Designing an Antibody Fv Against a Putative Restriction Endonuclease Domain-Containing Protein

The target is a putative restriction endonuclease domain-containing protein from an unclassified Imperialibacter.

Target sequence: MPDFIIELVSKSEYPKNLDAKMKEWINNGCRLGWLIDPFNETVTIYSPAREPEIVKGFDQNVSGGEVLPGFELDLKELKVA

Starting antibody Fv, with VH and VL each numbered sequentially from 1: VH: QVQLVQSGAEVKKPGSSVKVSCKASGGNFIALQISWVRQAPGQGLEWMGWINARSGDTNYAQKFQGRVIITADESSNTAYMELNSLKSEDTAVYYCAKLSLILDYERRGGFSLALGIWGQGTMVTVSS VL: DIVLTQTPLSLPVSLGDQASISCRSSQSLLDSNVPNSLHWYLQKPGQSPKLLIYKASNRASGVPDRFSGSGSGTDFTLKISRVEAEDLGVYFCSQITSTFIVTFGAGTKLELK

Predicted starting complex, target first:
């Protein structure tokens, strides 16, 4: 059971299907999940017992919190050309 | 994109210290984790430590504990590595490298944390 | 602390040869807090190391398909199906712990016979 999971939005998957997958991971014990959509420049952050938080725009960082202590994801590195 | 540019080569005497700079460009990288890695001539890579530039928290390899000081200046987007009490064995190229999240946009399920962006290296020569 | 042991330390080849490099970890590289796996770097003469293979088997951007990585747990292998001149240099395996401590193998120098 992973403590941390990332899912990427692709041309072949709808965001709704990935949202359900992310919630299933959290319900099965995952402590932190990032759903990354580089096309709309969003990261949705999933955590136990909390509503998902949506970060909009890739000119910022996302913290790894207690699960990845000291790590911050620099969203600028994820921009698609 | 993101680049790490290091200060120029240095020649030092035993017992002195050296401070190497690593300037990040192309974003707000001073808030990220920067590792320092050295390589003696003809030898392998040796991790020295990292800094979280935002908090100033550091973690040093045991071998360098007490001799290395890693700092960051958020206003100039520059990290520094200072190595004290230099010996000839400290002659090496010193690299800074940024911890990066590696993702495959074409293949799902793959991600990793790796030292993805490296500076060009700074040669430090310690001789009497 | 995790120790990575590479074999061989020197690998003389002729162009067109198949090459195989091994990396053994003193501990299993499965970590529930960080998606931990074995990485491979290539350092060409006079250059900084560059990421070649991440997560044991995934080629980094721009890496030719003649490079392949395999393995899990403690035993990992990098293979080059047909060595070209541009492949010469030193190959390092590496991993990052859950506290972001980085470990490198000693390196394998791929060089012409």
């Amino acid at each position: 059971m992973p403590d941390f999971i990332i899912e990427l939005v692709s041309k072949s998957e709808y965001p709704k299907n990935l949202d359900a997958k992310m919630k299933e991971w959290i319900n099965n014990g995952c402590r932190l999940g990032w759903l990354i959509d580089p096309f709309n420049e969003t990261v949705t952050i999933y955590s136990p017992a909390r509503e998902p938080e949506i970060v909009k725009g890739f000119d910022q960082n996302v913290s790894g919190g207690e699960v990845l202590p000291g790590f911050e994801l620099d969203l600028k590195e994820l921009k698609v050309a | 994109q993101v680049q790490l540019v290091q200060s120029g080569a240095e020649v030092k005497k035993p017992g002195s210290s050296v401070k190497v700079s690593c300037k990040a460009s192309g974003g707000n990288f001073i808030a990220l984790q920067i590792s320092w890695v050295r390589q003696a001539p003809g030898q392998g890579l040796e991790w020295m430590g990292w800094i979280n530039a935002r908090s100033g928290d550091t973690n040093y390899a045991q071998k360098f504990q007490g001799r290395v000081i890693i700092t960051a200046d958020e206003s100039s987007n520059t990290a520094y590595m200072e190595l004290n009490s230099l010996k000839s064995e400290d002659t090496a190229v010193y690299y800074c490298a940024k911890l990066s999240l590696i993702l495959d946009y074409e293949r799902r399920g793959g991600f990793s944390l790796a030292l993805g962006i490296w500076g060009q290296g700074t040669m430090v020569t310690v001789s009497s | 602390d995790i120790v990575l042991t590479q074999t061989p330390l020197s690998l003389p080849v002729s162009l067109g040869d198949q090459a195989s490099i091994s990396c053994r970890s003193s501990q299993s590289l499965l970590d529930s807090n960080v998606p931990n796996s074995l990485h491979w770097y290539l350092q060409k003469p006079g250059q900084s190391p560059k990421l070649l293979i991440y997560k044991a088997s995934n080629r980094a951007s721009g890496v030719p398909d003649r490079f392949s990585g395999s393995g899990s747990g403690t035993d990992f292998t990098l293979k080059i199906s047909r060595v070209e001149a541009e492949d010469l240099g030193v190959y390092f395996c590496s991993q990052i712990t859950s506290t972001f401590i980085v470990t490198f193998g000693a390196g394998t120098k791929l060089e012409l016979k």

Every structure and every binding outcome described here was computed by a model; none was measured in a laboratory.

1. The first design carried one edit, VH L32Q, in CDR-H1. In the starting sequence L32 made no steady contact with the target. The design was predicted to bind better, so Q32 became part of the parent sequence. The new side chain formed a hydrogen bond with the target's D74, while VH R108, in CDR-H3, no longer packed against the target's E13. A likely reason for the gain is that glutamine is polar and can hydrogen-bond to an acidic residue, which leucine cannot do.

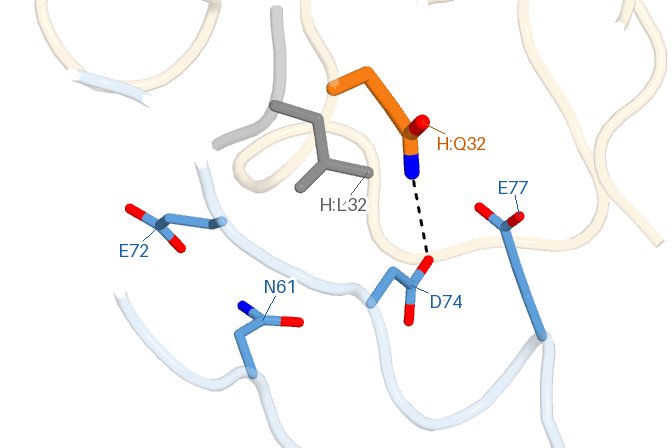
Close-up of VH L32Q near target residues N61, E72, D74 and E77, with the old side chain in gray, the new one in orange and the target's residues in blue. Throughout, dashed lines are the polar contacts of just the one model drawn; only those that persist from model to model count as bonds in the text.

2. The next edit, VL T99G, fell in CDR-L3. T99 had no steady contact with the target, and the edit removed its side chain altogether. The design was predicted to bind worse, and T99 stayed. G99 made no steady contact either. Elsewhere, VH Q33 gained a hydrogen bond to the backbone of the target's G70, and VH W50 and N52 came to pack on that glycine, while VH V2 lost its packing on E77. On balance these contacts do not explain the weaker prediction.

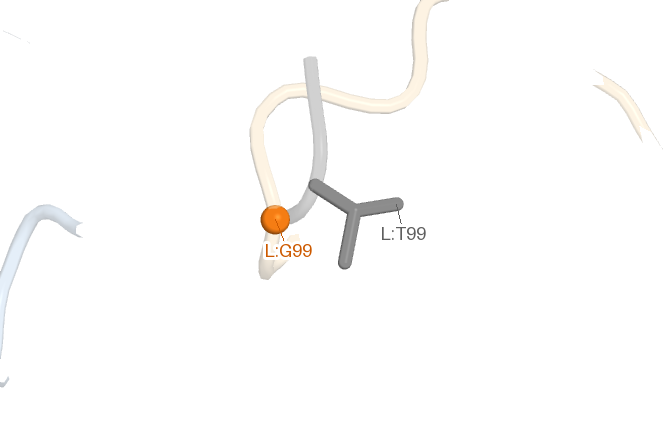
Close-up of VL T99G, where no target residue is close enough to be drawn.

3. VL P35I changed a CDR-L1 residue that only grazed the target's L68. The design was predicted to bind about as well as the parent sequence, which was kept. I35 packed more fully on L68, as might be expected of a larger, flexible hydrophobic side chain, but VH L103 in CDR-H3 lost its packing on the target's L8. The gain in one place may have been offset by the loss in the other.

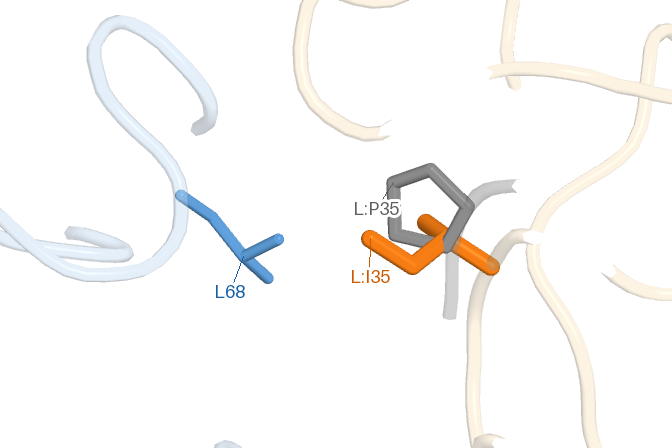
Close-up of VL P35I beside target residue L68.

4. This design combined VH L113F in CDR-H3, VL A60L in CDR-L2 and VL T99G in CDR-L3. L113 packed on the target's F71, whereas A60 and T99 had no steady contact. The combination was predicted to bind more tightly, and all three edits entered the parent sequence. F113 now packed on F4, L68 and F71 of the target. L60 still touched nothing steadily, and G99 just met P69. VH Q33 gained a hydrogen bond to the backbone of G70, and VH W50 packed on P69 and G70. In exchange, VH V2 lost E77, and both the backbone of VH N28 and the side chain of Q32 lost their hydrogen bonds to D74. The larger aromatic ring at 113 probably suits this hydrophobic patch, but the edits came together, so the gain cannot be assigned to any one of them.

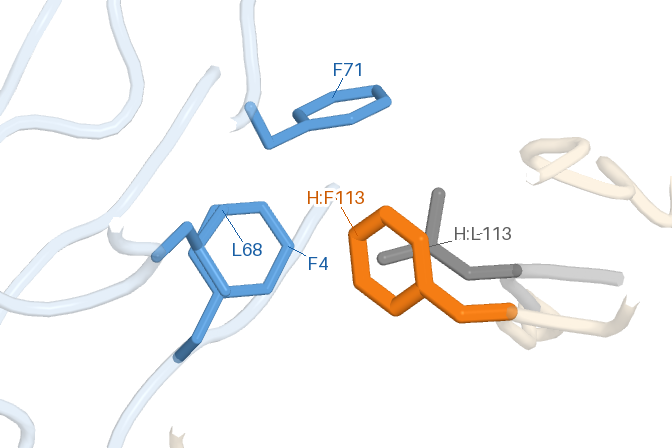
Close-up of VH L113F against target residues F4, L68 and F71.

5. Two edits were made here, VH R108Y in CDR-H3 and VL F100I in CDR-L3. R108 packed on the target's E7 and formed salt bridges with E7 and E13, while F100 packed on L68, P69 and F71. The design was predicted to bind far worse, and neither edit was kept. Y108 retained only a hydrogen bond to E7, and I100 did little more than brush L68 and P69. Tyrosine carries no positive charge to set against the two acids, which may account for part of the loss. How much belongs to each edit remains open.

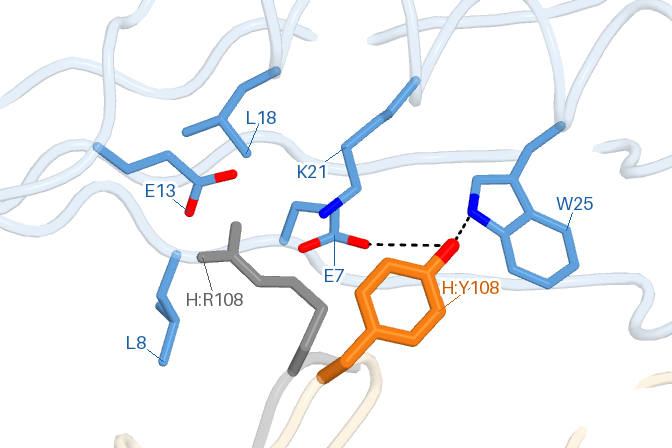
Close-up of VH R108Y among target residues E7, L8, E13, L18, K21 and W25.

6. VL F100L changed the same CDR-L3 residue alone. As before, F100 packed on the target's L68, P69 and F71. The edit was expected to hurt, and the parent sequence stood. L100 still packed on L68 and F71 but no longer on P69. Leucine is smaller than phenylalanine and has no aromatic ring, so it probably covers this hydrophobic surface less well.

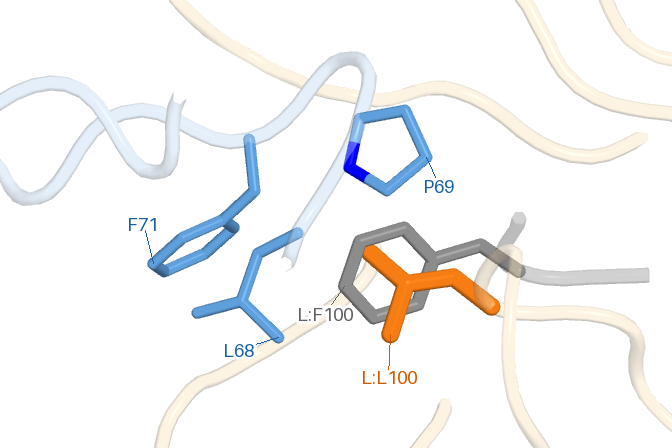
Close-up of VL F100L near target residues L68, P69 and F71.

7. VH L99D placed an acid in CDR-H3, where L99 had packed on the target's F71. The design was predicted to bind far more weakly, and L99 was retained. The model could not place the variant on the target with any reliability, so there are no new contacts to read. The probable cause is the swap of a hydrophobic side chain for a negatively charged one beside an aromatic residue.

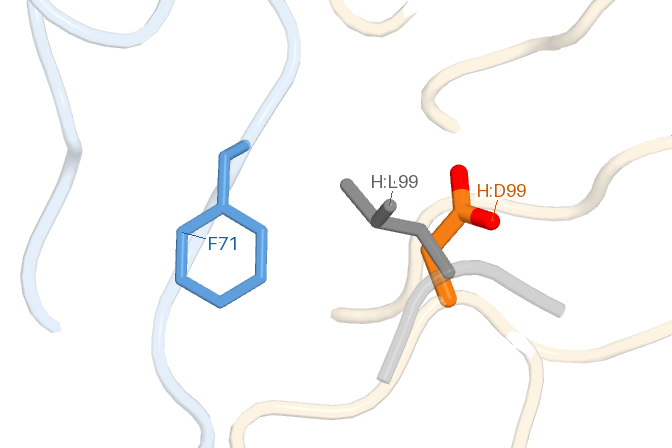
Close-up of VH L99D at target residue F71.

8. VL G99N put a polar side chain at the CDR-L3 position where the parent sequence now had glycine, which lightly touched the target's P69. Predicted binding was essentially unchanged, and G99 remained. N99 met P69 just as lightly. In VH, A31 came to pack on D74 and R54 on E72, without a visible benefit. With so little contact at position 99 itself, a small effect is unsurprising.

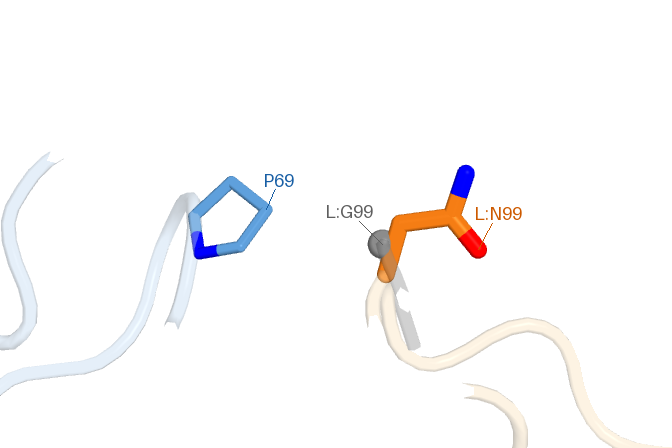
Close-up of VL G99N beside target residue P69.

9. VH Q33L altered a CDR-H1 residue whose side chain hydrogen-bonded to the backbone of the target's G70. This design was predicted to bind worse, so Q33 was kept. L33 packed on G70 and F71 instead, and VL F100 lost its packing on P69. Leucine cannot form the hydrogen bond that glutamine made, and the added hydrophobic contact apparently did not make up for it.

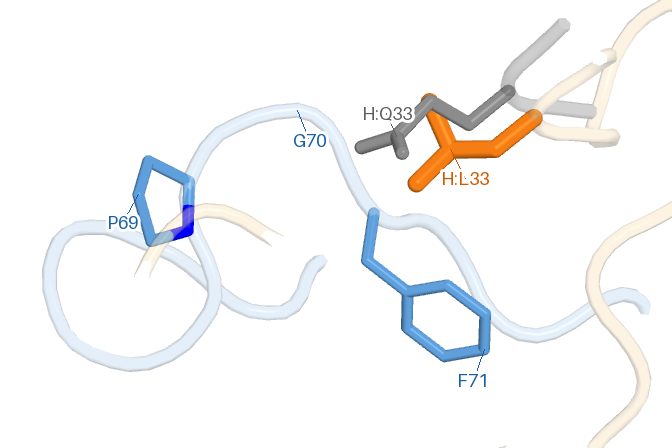
Close-up of VH Q33L near target residues P69, G70 and F71.

10. VH K98R exchanged one positively charged residue for another in CDR-H3. K98 lay at the edge of contact with the target's E77. The design was predicted to bind about equally well, and K98 stayed in the parent sequence. R98 did form a salt bridge with E77, yet this brought no clear advantage. Since both side chains carry the same charge, the change in chemistry was probably modest.

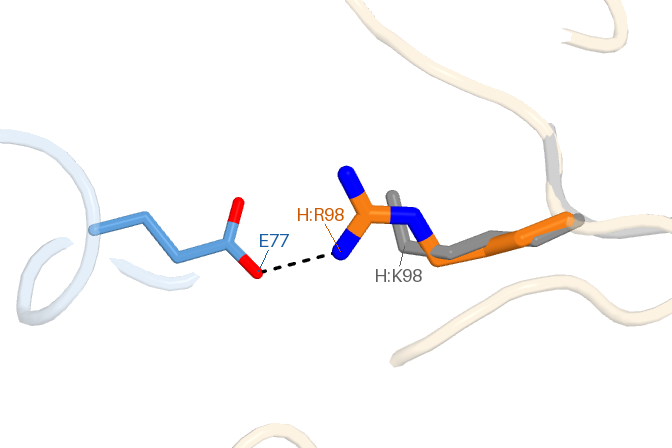
Close-up of VH K98R beside target residue E77.

11. VH N52S shortened a CDR-H2 side chain that packed on the target's G70 and hydrogen-bonded to its backbone. The edit was expected to help, and S52 joined the parent sequence. Serine kept the packing on G70 but not the hydrogen bond. Nearby, the side chain of VH N28 formed a hydrogen bond with N61, and VH R54 packed on E72. The direct exchange at position 52 does not explain the improvement; the contacts gained around it may have contributed.

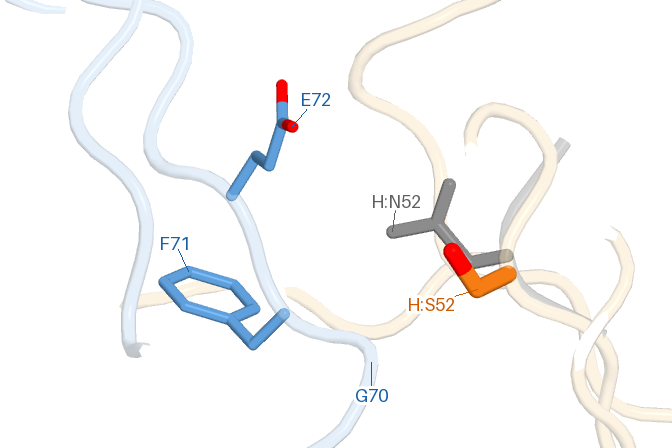
Close-up of VH N52S near target residues G70, F71 and E72.

12. VH Q33L returned here, paired with VH F113L. In the current parent sequence Q33 hydrogen-bonded to the backbone of the target's P69, and F113 packed on F4, L68 and F71. The pair was predicted to bind far worse, and neither edit was carried forward. L33 merely grazed G70 and F71, and L113 packed on F71 alone. VH S52 gained a hydrogen bond to the backbone of G70, while VH Y105 packed on P38 and hydrogen-bonded to the backbone of L78. Against that, VH W50 lost G70, L103 lost I6 and F111 lost F4. Leucine's smaller, non-aromatic side chain at 113 may have left part of the hydrophobic patch uncovered, though the two effects cannot be separated.

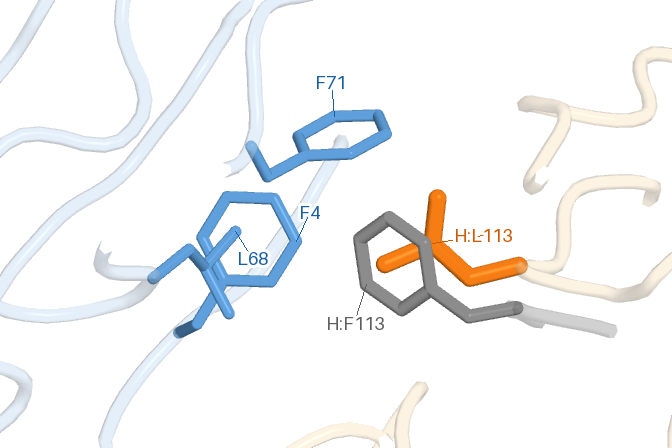
Close-up of VH F113L against target residues F4, L68 and F71.

13. This design joined VH G27Y in CDR-H1, VL N33T in CDR-L1 and VL F100Y in CDR-L3. G27 was only marginally in contact with the target's D74, VL N33 packed on D3, and F100 packed on L68, P69 and F71. The combination was predicted to bind more weakly, and the parent sequence did not change. Y27 sat at the fringe of D74 and K76, and T33 packed on D3 and hydrogen-bonded to it. Y100 hydrogen-bonded to the backbone of L68 and P69 in place of the former packing. VH Q33 packed on F71 but lost its hydrogen bond to the backbone of P69. Tyrosine's polar hydroxyl may suit this hydrophobic site less well than plain phenylalanine, but the other edits could also have contributed.

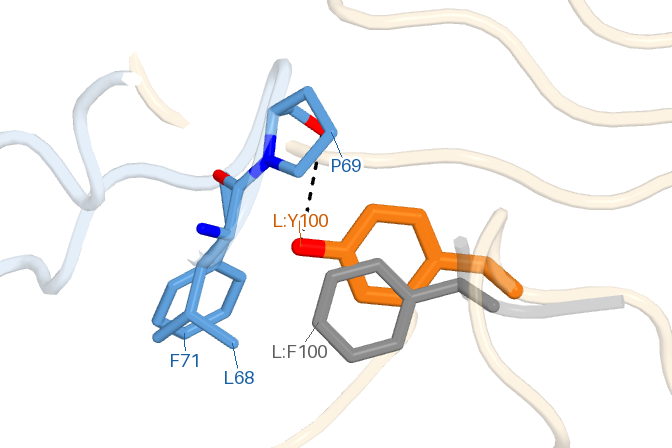
Close-up of VL F100Y near target residues L68, P69 and F71.

14. Three VH edits were combined: W50E and R54I in CDR-H2, and L101F in CDR-H3. W50 packed on the target's P69 and G70, R54 packed on E72 and formed a salt bridge with it, and L101 packed on I6, F71 and L73. The design was predicted to bind far worse, and none of the edits was kept. The model offered no dependable placement, so the new contacts are unknown. Isoleucine cannot replace the positive charge that faced E72, which is one plausible cost, but the loss cannot be divided among the edits.

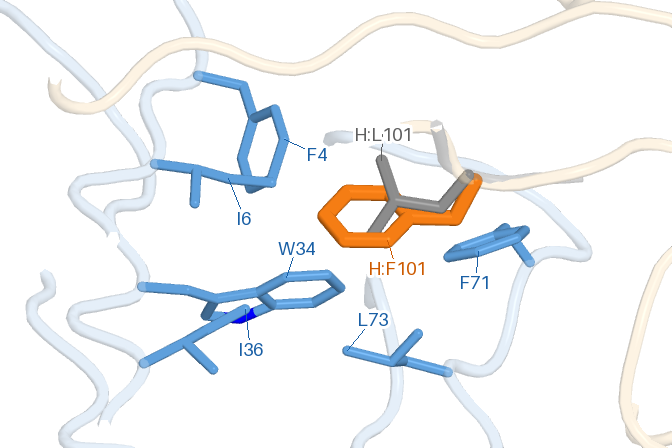
Close-up of VH L101F, laid onto the pose of the earlier design, with target residues F4, I6, W34, I36, F71 and L73.

15. VH L101E tested the CDR-H3 position on its own, starting from the same packing on the target's I6, F71 and L73. It was predicted to bind much more weakly, and L101 remained. E101 packed only on L73, and the whole antibody shifted on the target. VH S52 gained a hydrogen bond to the backbone of G70, and Y105 packed on P38 and hydrogen-bonded to the backbone of L78. Lost were the hydrogen bonds from N28 to N61 and from Q33 to the backbone of P69, along with the packing of L103 on I6. A negative charge is probably a poor fit among hydrophobic neighbors.

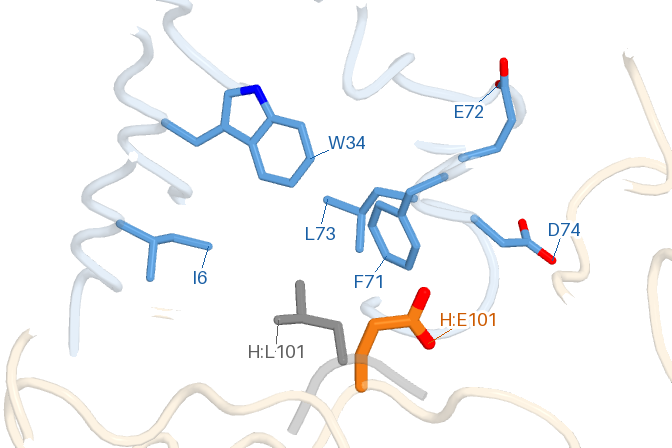
Close-up of VH L101E among target residues I6, W34, F71, E72, L73 and D74.

16. VH D57L replaced an acid in CDR-H2 that had no steady contact with the target. Predicted binding was about the same, and D57 was retained. L57 packed on the target's P69, a reasonable partner for a hydrophobic side chain, but this extra contact did not translate into a predicted gain.

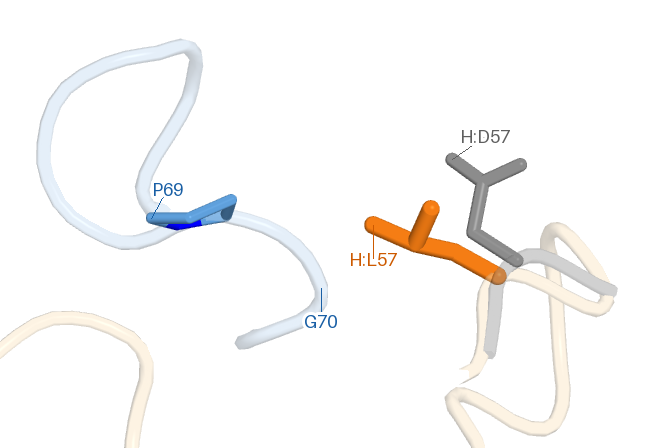
Close-up of VH D57L near target residues P69 and G70.

17. Two CDR-H3 edits, VH D104R and VH F113L, were made together. D104 had no steady contact, while F113 packed on the target's F4, L68 and F71. The design was predicted to bind worse, and both edits were dropped. R104 also made no steady contact. L113 held on to L68 and F71 but lost F4, and VH Q33 lost its hydrogen bond to the backbone of P69. The smaller side chain at 113 is a likely contributor, although D104R cannot be excluded.

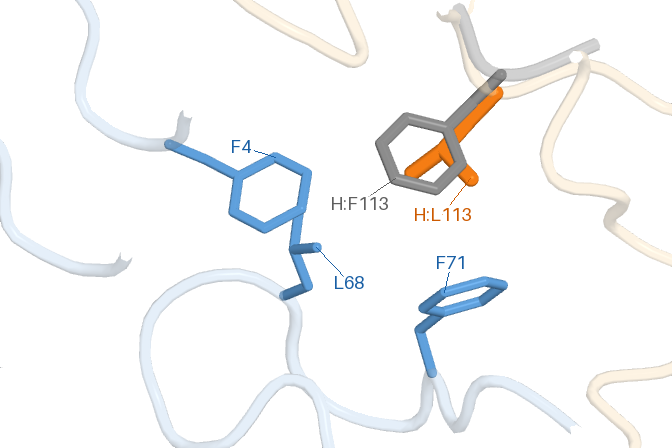
Close-up of VH F113L against target residues F4, L68 and F71.

18. The last design paired VH S52Q in CDR-H2 with VL N33W in CDR-L1. S52 packed on the target's G70, and VL N33 packed on D3. The pair was predicted to bind more tightly, and both edits were adopted. Q52 still packed on G70. W33 packed on D3 and L68, its side chain hydrogen-bonded to the backbone of V67, and its backbone hydrogen-bonded to that of D3. VL V34 also packed on F4. The hydrogen bonds from VH N28 to N61 and from VH Q33 to the backbone of P69 were lost. Tryptophan's large aromatic side chain, able to pack and to hydrogen-bond, may explain much of the gain, but S52Q was not tested apart from it.

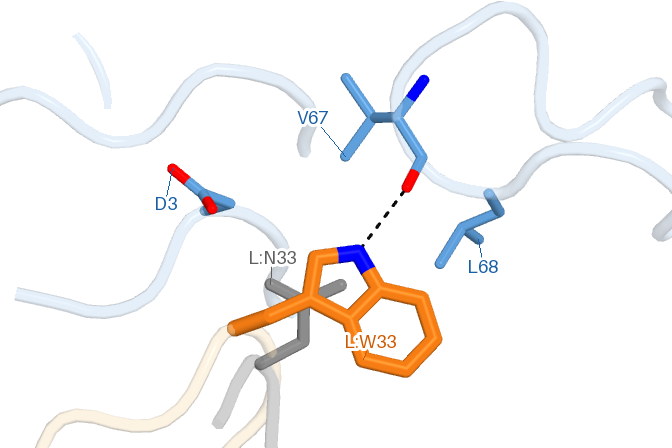
Close-up of VL N33W near target residues D3, V67 and L68.

This last design was the overall best, and it was predicted to bind far better than the starting sequence. Relative to that start it carries VH L32Q, N52Q and L113F, and VL N33W, A60L and T99G.

Final design, VH and VL: VH: QVQLVQSGAEVKKPGSSVKVSCKASGGNFIAQQISWVRQAPGQGLEWMGWIQARSGDTNYAQKFQGRVIITADESSNTAYMELNSLKSEDTAVYYCAKLSLILDYERRGGFSFALGIWGQGTMVTVSS VL: DIVLTQTPLSLPVSLGDQASISCRSSQSLLDSWVPNSLHWYLQKPGQSPKLLIYKASNRLSGVPDRFSGSGSGTDFTLKISRVEAEDLGVYFCSQITSGFIVTFGAGTKLELK

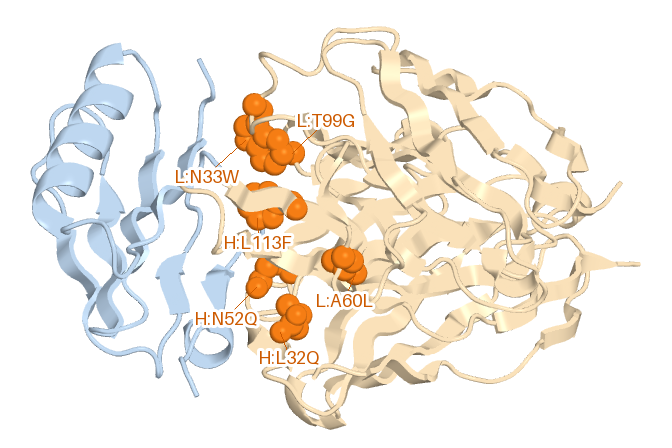
The whole final complex, with the target in pale blue, the binder in pale orange and the side chains that differ from the start shown as orange spheres.

What the predictions favor for this target is a hydrophobic core with charged and polar contacts around it. The core of the interface is the target's hydrophobic surface, including F4, I6, L68, F71 and L73. VH L99 and L101 pack there, and an acid at either position was predicted to be very costly. VH 113 and VL 100 appear to favor phenylalanine: leucine at VL 100 was predicted to be worse by itself, while the isoleucine and tyrosine variants there, and every change at VH 113, came with other edits. VH L103 and F111 pack on the same surface but were never varied.

Around this core, the target's acidic residues favor positive charge. VH R54 faces E72 and VH R108 faces E13, and designs that replaced either fared far worse, though always in combination. At VH 98, lysine and arginine were predicted to serve about equally well.

The target's loop at V67 to G70 offers backbone atoms for hydrogen bonds. VH 33 favors glutamine, whose side chain reaches them, over leucine. VL 33 may favor tryptophan, which also packs on D3 and L68. VH 52 accepted serine, and later glutamine in a paired design, so no single side chain is clearly required there.

The main things to avoid are acids against the hydrophobic core, smaller side chains where phenylalanine fills it, and loss of the arginines facing the acids. A new contact is not enough by itself: VL P35I, VH K98R and VH D57L each added one without a predicted gain.